The target is a DUF4468 domain-containing protein from Hymenobacter nivis.

Target sequence: MWAGRSMFAAMWKPLLLLCLLARAAAAQTTLPLDSVSGKVTYTGVVQVPGASAAELYSRGREWFAYTFGSSKTVLEMDDYEAGKLIGRAYAQFDFAAGIGRPQPWALWRKIKVEVKEGKYRYTISDFVLGGPISQPDASTHPLESWLAPTIARGKRPGNMVLSVIAGADATGKQEAASLQAAMGKKPGGDF

Starting binder: SIAKEIFAKLESGELDILEFKEASEDAAEYLTEKGLDEEIDELYYYIVKGWDHYLEKEKEKNQ

Predicted structure:
Amino acid sequence: MWAGRSMFAAMWKPLLLLCLLARAAAAQTTLPLDSVSGKVTYTGVVQVPGASAAELYSRGREWFAYTFGSSKTVLEMDDYEAGKLIGRAYAQFDFAAGIGRPQPWALWRKIKVEVKEGKYRYTISDFVLGGPISQPDASTHPLESWLAPTIARGKRPGNMVLSVIAGADATGKQEAASLQAAMGKKPGGDF
Amino acid sequence: SIAKEIFAKLESGELDILEFKEASEDAAEYLTEKGLDEEIDELYYYIVKGWDHYLEKEKEKNQ
């Protein structure tokens, strides 16, 4: 399973790079990474005993509808037969380059909900940093690309990088919690 | 302006991307302390342009 990583002491160049990346990821960032892709990912499998796949799908669709009313959030897949919901969601967070005035920056990510009888899996990933909301023509960047130079150099994150990490983490955690609350809720008593 | 100067140094290669970030953070602290709001706004604009420049150069290396 971890053969490449367990052999890193035996392979000089690639093991040094893997060691630096692993150490930097554990020491320089607080964001959860998927072990296979290396991408920032908030995920879980949640049991909901007694809920049918159809019920869970309906709850997931409602969560998307009520939680994301912005025209910048788009439901990209709505596949009842496969039990899949995929949306690209928009959020804002406070970016700061120093201790002074923060500036709202755009953050997109994908949210996938996969339902089966009595359980579901959520995956929040593919974070994309859009920069200041005041500059809608600014380029977008994968979050990992934005963080990579800090990790590769092993430097302590500055305020700019820390604010991005905090914004992404708050977004991912708040959305996972909000989704979990919605998916665990039974319909009102009169339904 | 201090923002334009820092960006020009990134463009020229005098600063790498981490040095650009450090210089930009130092400038942000200075400008905030002095209450120079328009220069802070300009700095944030050039932070975005610097990052765009860096990432476009990284894409060219992968081509």
């Amino acid at each position: 399973m971890w053969a490449g990583r367990s052999m890193f002491a035996a392979m000089w160049k690639p093991l040094l790079l893997l060691c630096l990346l692993a150490r930097a990821a554990a020491a320089q960032t607080t964001l959860p990474l998927d072990s296979v892709s290396g991408k920032v990912t908030y995920t879980g499998v949640v049991q909901v005993p007694g809920a049918s796949a159809a019920e869970l799908y309906s709850r997931g669709r409602e969560w998307f509808a009520y939680t994301f009313g912005s025209s910048k959030t788009v439901l990209e897949m709505d596949d009842y037969e496969a039990g899949k919901l995929i949306g690209r969601a928009y959020a804002q967070f406070d970016f700061a380059a120093g201790i002074g005035r923060p500036q709202p920056w755009a953050l997109w990510r994908k949210i996938k909900v996969e339902v089966k009888e009595g359980k579901y899996r959520y995956t929040i990933s593919d974070f994309v940093l859009g920069g200041p909301i005041s500059q809608p023509d600014a380029s977008t960047h994968p979050l990992e690309s934005w963080l990579a130079p800090t990790i590769a150099r092993g430097k302590r994150p500055g305020n700019m990088v820390l604010s991005v990490i905090a914004g992404a983490d708050a977004t991912g955690k708040q959305e996972a919690a909000s989704l979990q609350a919605a998916m665990g809720k039974k319909p009102g008593g009169d339904f | 302006s201090i923002a334009k100067e820092i960006f020009a140094k990134l463009e020229s290669g005098e600063l790498d991307i981490l040095e650009f970030k450090e210089a930009s953070e130092d400038a942000a602290e200075y400008l905030t302390e002095k209450g120079l709001d328009e220069e802070i706004d300009e700095l944030y604009y050039y932070i975005v342009k610097g990052w765009d420049h860096y990432l476009e150069k990284e894409k060219e290396k992968n081509q």

All structures and binding effects described here are computed predictions, not laboratory measurements.

## Round 1: position 25

The first replacement is Glu25Asn, in the binder's second helix. The glutamate packs against target Ala97, Gly158 and Met160 and hydrogen-bonds to the backbone of Asn159 and Met160.

Predicted binding is reduced, and the starting design remains the incumbent. The variant cannot be placed reliably on the target. A shorter, neutral amide probably holds that backbone less well than a carboxylate does.

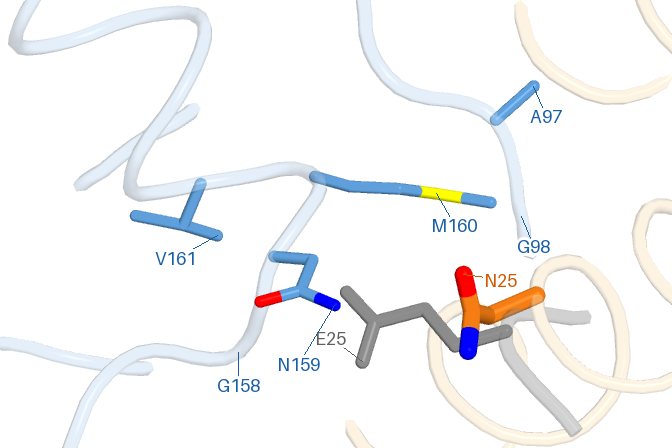
Glu25Asn near target Ala97, Asn159 and Met160, with the old side chain gray, the new one orange and target residues blue. Each close-up shows one of several predicted models, with close polar atoms joined by dashes; some don't hold up in repeat predictions, and the text doesn't count them.

## Round 2: positions 32, 45, 52 and 54

Next comes Thr32Ile/Tyr45Lys/Asp52Gln/Tyr54Arg. Thr32, in helix 2, touches target Gly100. In helix 3, Tyr45 rests on target Gln135, Asp52 hydrogen-bonds to His141, and Tyr54 lies against Pro149.

The modelled interface deteriorates sharply, so the set is dropped. No dependable binding arrangement emerges. Trading an acid and both tyrosines for neutral or basic groups may disturb charge and packing together, but no single replacement can be blamed.

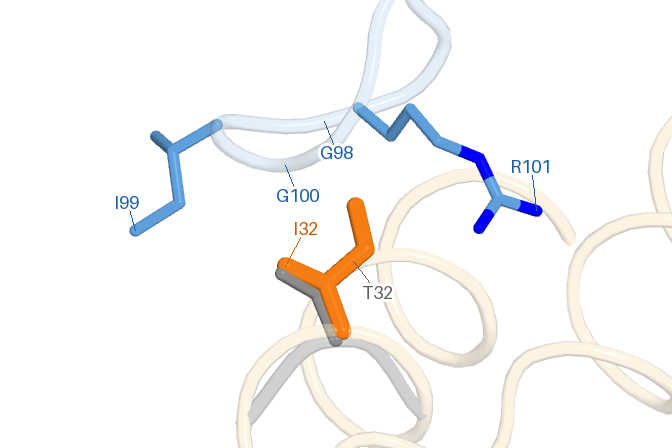
Thr32Ile beside target Gly98 to Arg101, with the variant laid onto the earlier design's pose.

## Round 3: position 28

Ala28Met lengthens a helix 2 side chain whose methyl group touches target Ala97.

This is expected to enhance affinity greatly, and the variant becomes the incumbent. Methionine still packs on Ala97, while binder Tyr45 loses touch with target Gln135. With no new partner, the contacts alone do not explain the gain. Plausibly the flexible, nonpolar chain covers more of this target loop.

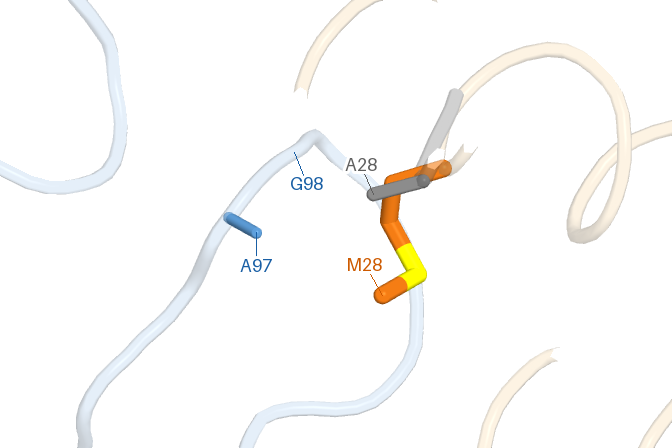
Ala28Met next to target Ala97 and Gly98.

## Round 4: positions 21 and 25

Lys21Phe/Glu25Asp alters successive turns of helix 2. Lys21 packs on target Met160 and Val161. Glu25 touches Ala97 and Gly158 to Met160, bonding to the backbone of Asn159 and Met160.

The modelled interaction gets stronger, and both replacements are carried forward. Phe21 adds packing on target Trp146, and Asp25 adds a backbone hydrogen bond to Gly98, although binder Asp52 loses its bond to His141. An aromatic ring suits the hydrophobic patch, and the short acid links two target segments. Either could account for the gain.

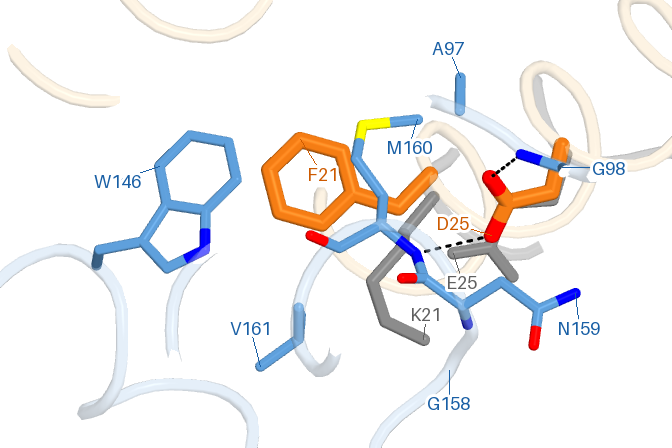
Lys21Phe and Glu25Asp among target Gly98, Trp146, Asn159, Met160 and Val161.

## Round 5: positions 18 and 25

In Leu18Ile/Asp25Val, both new residues are beta-branched. Leu18, in helix 2, contacts target Pro149, Thr150 and Arg153, while Asp25 bonds to the backbone of Gly98, Asn159 and Met160.

The pair is expected to hurt badly and is set aside. Ile18 no longer reaches Thr150, and Val25 only packs against Ala97, Asn159 and Met160. Valine's side chain cannot hydrogen-bond, a likely cost, though the isoleucine may contribute.

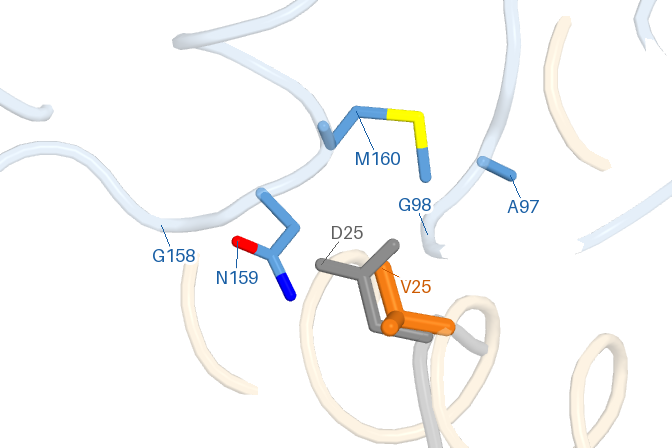
Asp25Val near target Ala97, Gly98, Asn159 and Met160.

## Round 6: positions 21, 25, 32 and 55

This round tests Phe21Tyr/Asp25Arg/Thr32Val/Leu55Ile. Phe21 sits on target Trp146, Met160 and Val161, and Asp25 makes its backbone bonds. Thr32 touches target Gly100, and Leu55, in helix 3, touches His141.

Predicted binding is much reduced, and the incumbent stands. Arg25 contacts only Ala97, and Tyr21 loses Val161. Val32 merely grazes Arg101, while Ile55 adds Ser145. A long, positive donor seems a poor substitute for a short acid at 25, although that replacement is not isolated.

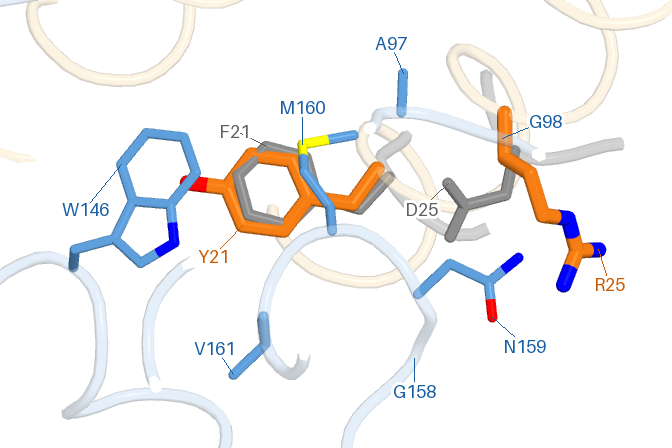
Asp25Arg and Phe21Tyr with target Ala97, Gly98, Trp146 and Asn159 to Val161.

## Round 7: positions 37, 47, 48 and 49

Asp37Asn/Ile47Thr/Val48Leu/Lys49Arg falls entirely within helix 3. Asp37 has a backbone hydrogen bond with target Arg101, Ile47 packs on Met160, and Val48 meets Pro132 and Gln135. Lys49 has no lasting partner.

The modelled interaction becomes far weaker, and nothing is kept. Asn37 hardly reaches Arg101, Thr47 stays on Met160, Leu48 retains only Pro132, and Arg49 remains unengaged. Removing negative charge near the target arginine and putting a polar group against its methionine are both plausible costs.

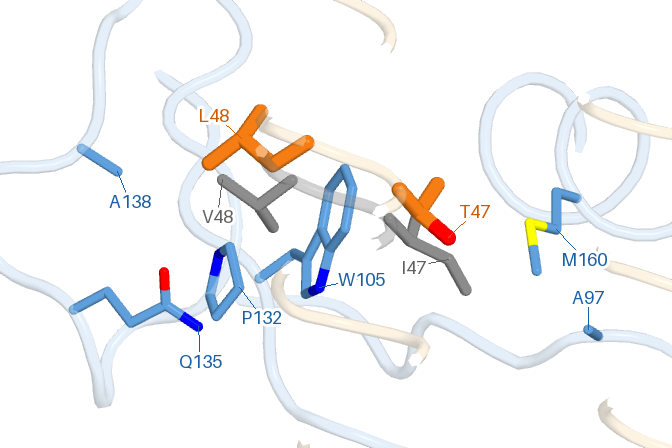
Val48Leu and Ile47Thr near target Trp105, Pro132, Gln135 and Met160.

## Round 8: positions 21, 28, 44 and 49

The replacements are Phe21Tyr/Met28Ala/Tyr44Glu/Lys49Phe. Phe21 occupies the target's Trp146 patch, Met28 covers Ala97 and Gly100, and Lys49 is free. Tyr44, in helix 3, packs on target Phe95, Ala97 and Gln103 and hydrogen-bonds to the backbone of Ala97 and Arg101.

A large loss of affinity is expected, so the incumbent stays. The model finds no trustworthy placement for the variant. Undoing the round 3 gain probably matters, as may swapping a well-packed ring for an acid at 44.

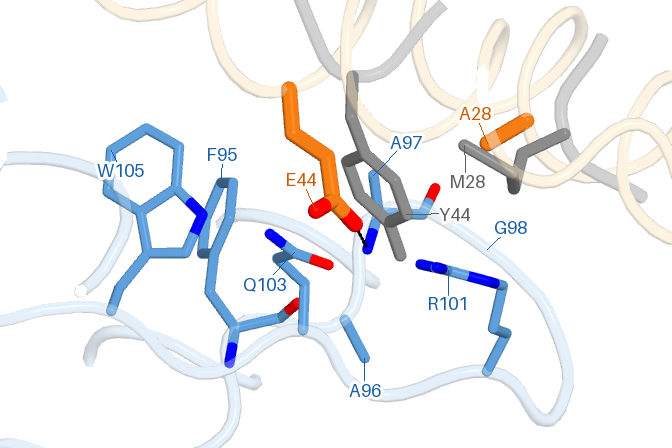
Tyr44Glu and Met28Ala beside target Phe95, Ala97, Arg101 and Gln103.

## Round 9: position 51

Trp51Met exchanges a large helix 3 ring that lies against target Ser145 and Trp146.

Predicted binding is essentially unchanged, and the replacement is not adopted. Met51 keeps the Trp146 contact, and binder Asp52 switches its hydrogen bond from target Ser139 to His141. Nonpolar contact appears sufficient here, with no need for a ring.

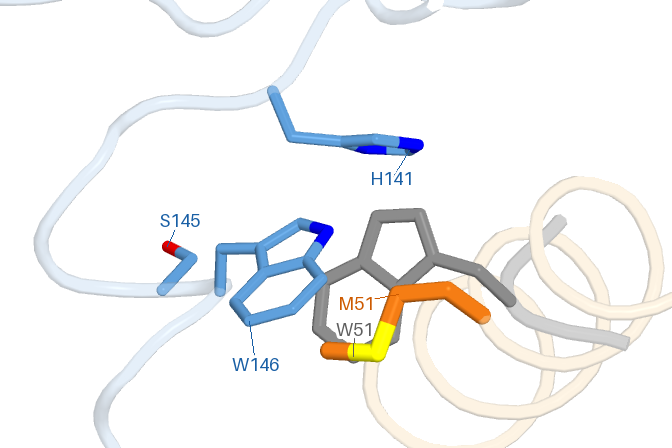
Trp51Met near target His141, Ser145 and Trp146.

## Round 10: positions 29, 45, 48 and 51

Glu29Lys/Tyr45Lys/Val48Pro/Trp51Met spans both contacting helices. Glu29 touches target Gly98 and Ile99, and Tyr45 only brushes Gln135. Val48 packs on target Pro132 and Gln135, and Trp51 on Ser145 and Trp146.

The modelled interface improves, making this the new incumbent. Lys29 keeps Ile99, Lys45 stays marginal, Pro48 keeps Pro132, and Met51 keeps Trp146. Binder Thr32 gains target Ile99, Leu55 gains Ser145, and Asp52 bonds to His141. Proline usually strains a helix, so a small repositioning is conceivable, but the contacts give no clear explanation. Met51 was neutral alone, which points to the other replacements or their combination.

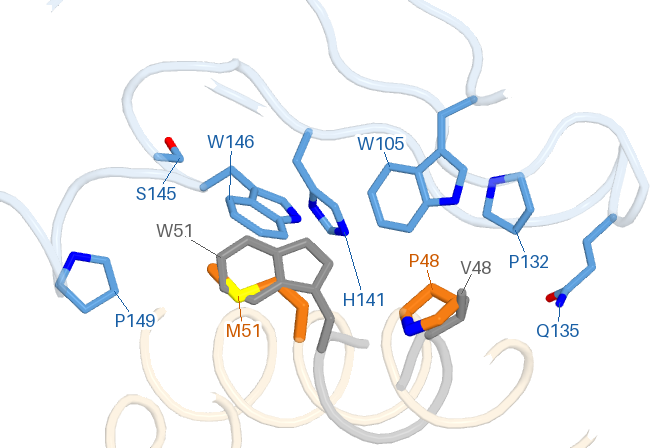
Trp51Met and Val48Pro with target Pro132, Gln135, Ser145 and Trp146.

## Round 11: positions 21, 28, 44 and 52

Now the set is Phe21Ser/Met28Lys/Tyr44Trp/Asp52Glu. Phe21 and Met28 pack around target Trp146 and Ala97, respectively. Tyr44 contacts target Phe95 and Gln103 and the backbone of Ala97 and Arg101, while Asp52 bonds to His141.

These replacements are expected to hurt severely and are discarded. The variant's position on the target is too uncertain to assign contacts. Serine and lysine probably sacrifice nonpolar packing, and tryptophan lacks tyrosine's hydroxyl, but their effects cannot be separated.

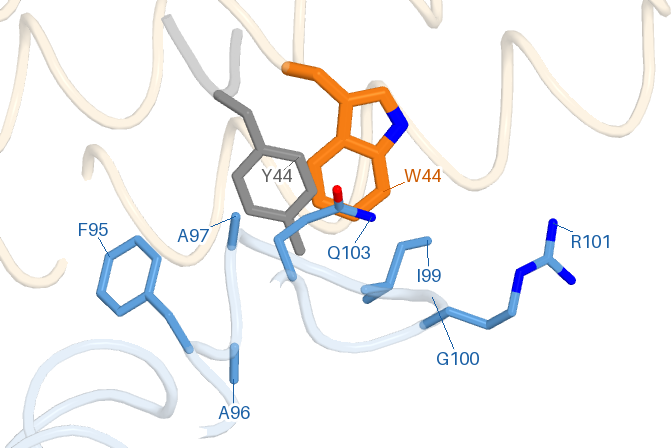
Tyr44Trp near target Phe95, Ala97, Arg101 and Gln103.

## Round 12: positions 18 and 32

Leu18Glu/Thr32Asp puts acids toward either end of helix 2. Leu18 packs on target Pro149, Thr150 and Arg153, and Thr32 on Ile99 and Gly100.

Predicted binding is reduced, leaving the incumbent in place. Glu18 hydrogen-bonds to Thr150 and still touches Arg153, but leaves Pro149. Asp32 forms a salt bridge with target Arg101, while binder Asp41 loses its own. The new polar contacts apparently fail to repay the lost packing, and the salt bridge has only changed hands.

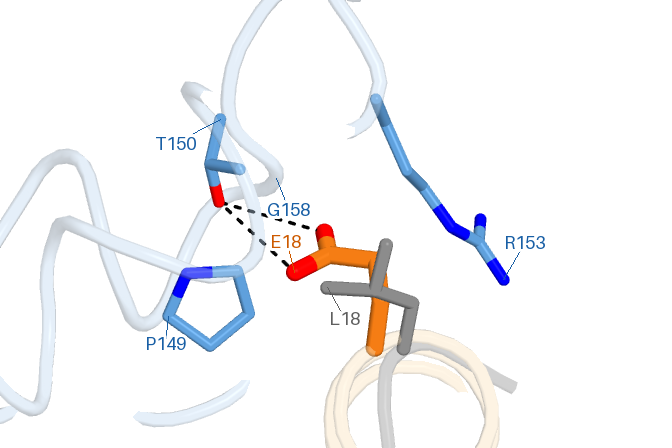
Leu18Glu beside target Pro149, Thr150 and Arg153.

## Round 13: positions 37 and 45

Asp37Glu/Lys45Glu changes helix 3. In the incumbent, Asp37 forms a salt bridge with target Arg101, and Lys45 is just within reach of Gln135.

The modelled interaction is about as strong as before, so the incumbent is retained. Glu37 preserves the salt bridge, and Glu45 has no consistent partner. This suggests that either acid serves at 37 and that charge matters little at 45.

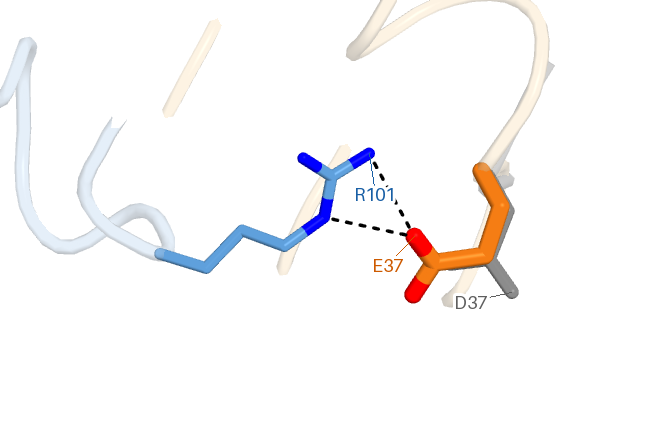
Asp37Glu with target Arg101.

## Round 14: positions 28 and 41

With Met28Phe/Asp41Leu, both new side chains are hydrophobic. Met28 packs on target Ala97 and Gly100, and Asp41, in helix 3, pairs with Arg101.

The modelled interface deteriorates, and neither replacement is kept. Phe28 touches only Ala97, while Leu41 trades the salt bridge for packing on Gln103. Binder Asp25 also loses its bond to target Gly98. The rigid ring may fit the loop poorly, or the missing charge may be responsible.

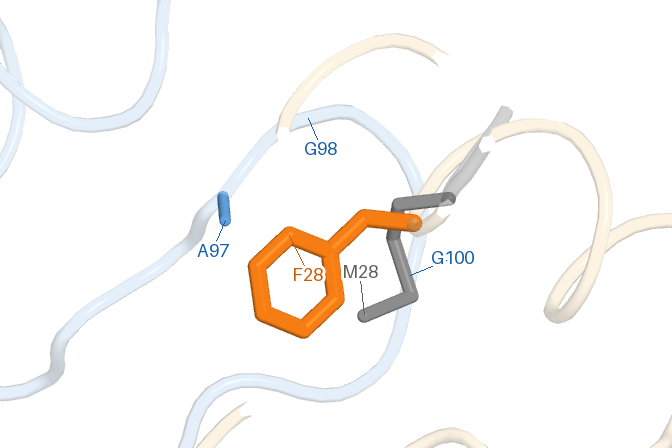
Met28Phe beside target Ala97, Gly98 and Gly100.

## Round 15: position 44

Tyr44Ile is tested alone. The tyrosine packs on target Phe95 and Gln103 and hydrogen-bonds to the backbone of Ala97 and Arg101.

The replacement is expected to reduce affinity and is not carried forward. Ile44 touches Gln103 and Pro132, but loses Phe95 and the hydrogen bonds. Binder Ile47 and Pro48 gain packing on target Trp105, apparently without compensating. The site seems to favor tyrosine's combination of ring and hydroxyl.

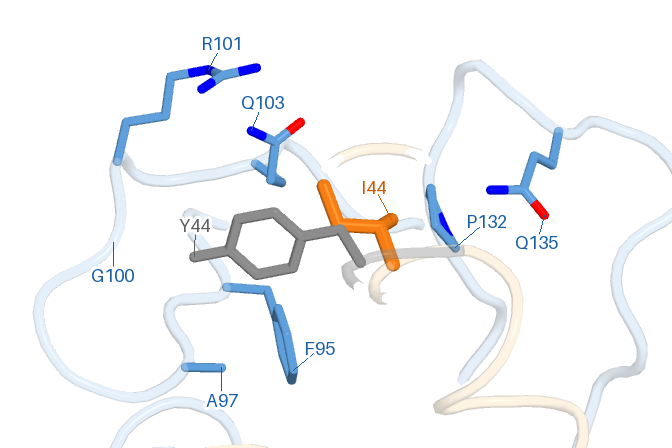
Tyr44Ile among target Phe95, Ala97, Arg101, Gln103 and Pro132.

## Round 16: positions 21, 41, 44 and 47

Here the replacements are Phe21Ile/Asp41Asn/Tyr44Gln/Ile47Thr. Phe21 contacts target Trp146, Met160 and Val161, and Asp41 pairs with Arg101. Tyr44 and Ile47 both pack on target Phe95, with Ile47 also on Met160.

The modelled interaction gets much weaker, and the incumbent holds. Ile21 only skims the target, and Asn41 has no stable contact. Gln44 keeps Gln103 and the Arg101 backbone bond, but neither it nor Thr47 packs on Phe95. Losing hydrophobic cover and a salt bridge together probably explains the drop.

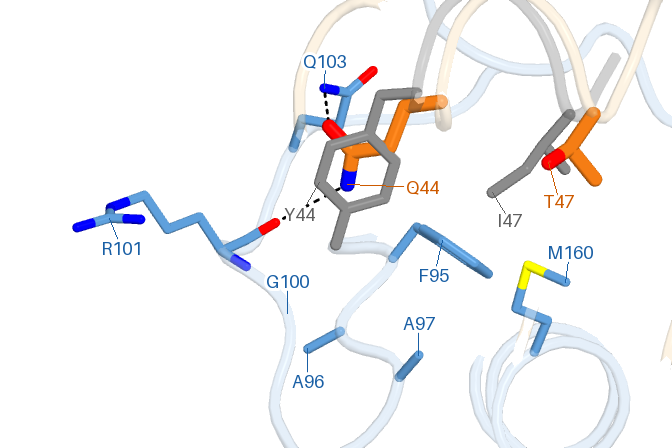
Tyr44Gln and Ile47Thr near target Phe95, Arg101, Gln103 and Met160.

## What the predictions favor

The best design is the round 10 incumbent, carrying Lys21Phe/Glu25Asp/Ala28Met/Glu29Lys/Tyr45Lys/Val48Pro/Trp51Met. Its interface is confidently modelled, and its predicted binding is far better than that of the starting binder.

Final binder: SIAKEIFAKLESGELDILEFFEASDDAMKYLTEKGLDEEIDELYKYIPKGMDHYLEKEKEKNQ

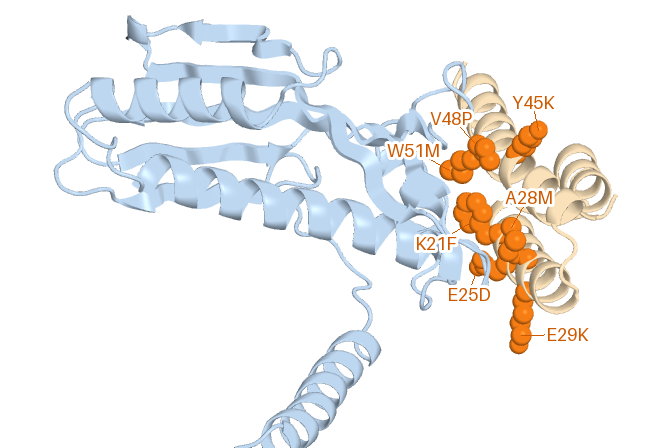
The final complex, with the target pale blue, the binder pale orange and side chains that differ from the start as orange spheres.

The clearest evidence comes from single replacements. The predictions favor methionine over alanine at binder position 28, against the target's Ala97 loop. They favor an acid at 25, facing the backbone of target Asn159 and Met160, and tyrosine at 44, where it combines packing on Phe95 with backbone hydrogen bonds. At 51, either methionine or tryptophan can cover target Trp146.

The combined replacements suggest, less firmly, phenylalanine at 21 for the target's Trp146, Met160 and Val161 patch, leucine at 18 against Pro149 and Thr150, and isoleucine at 47 against Phe95 and Met160. Acids at 37 and 41 complement target Arg101. Position 45 appears permissive, while Lys29 and Pro48 have support only as part of a group.

The predictions argue against removing the negative charge at 25 or near target Arg101, giving up Tyr44, or putting small or polar side chains at 18, 21, 28 and 47.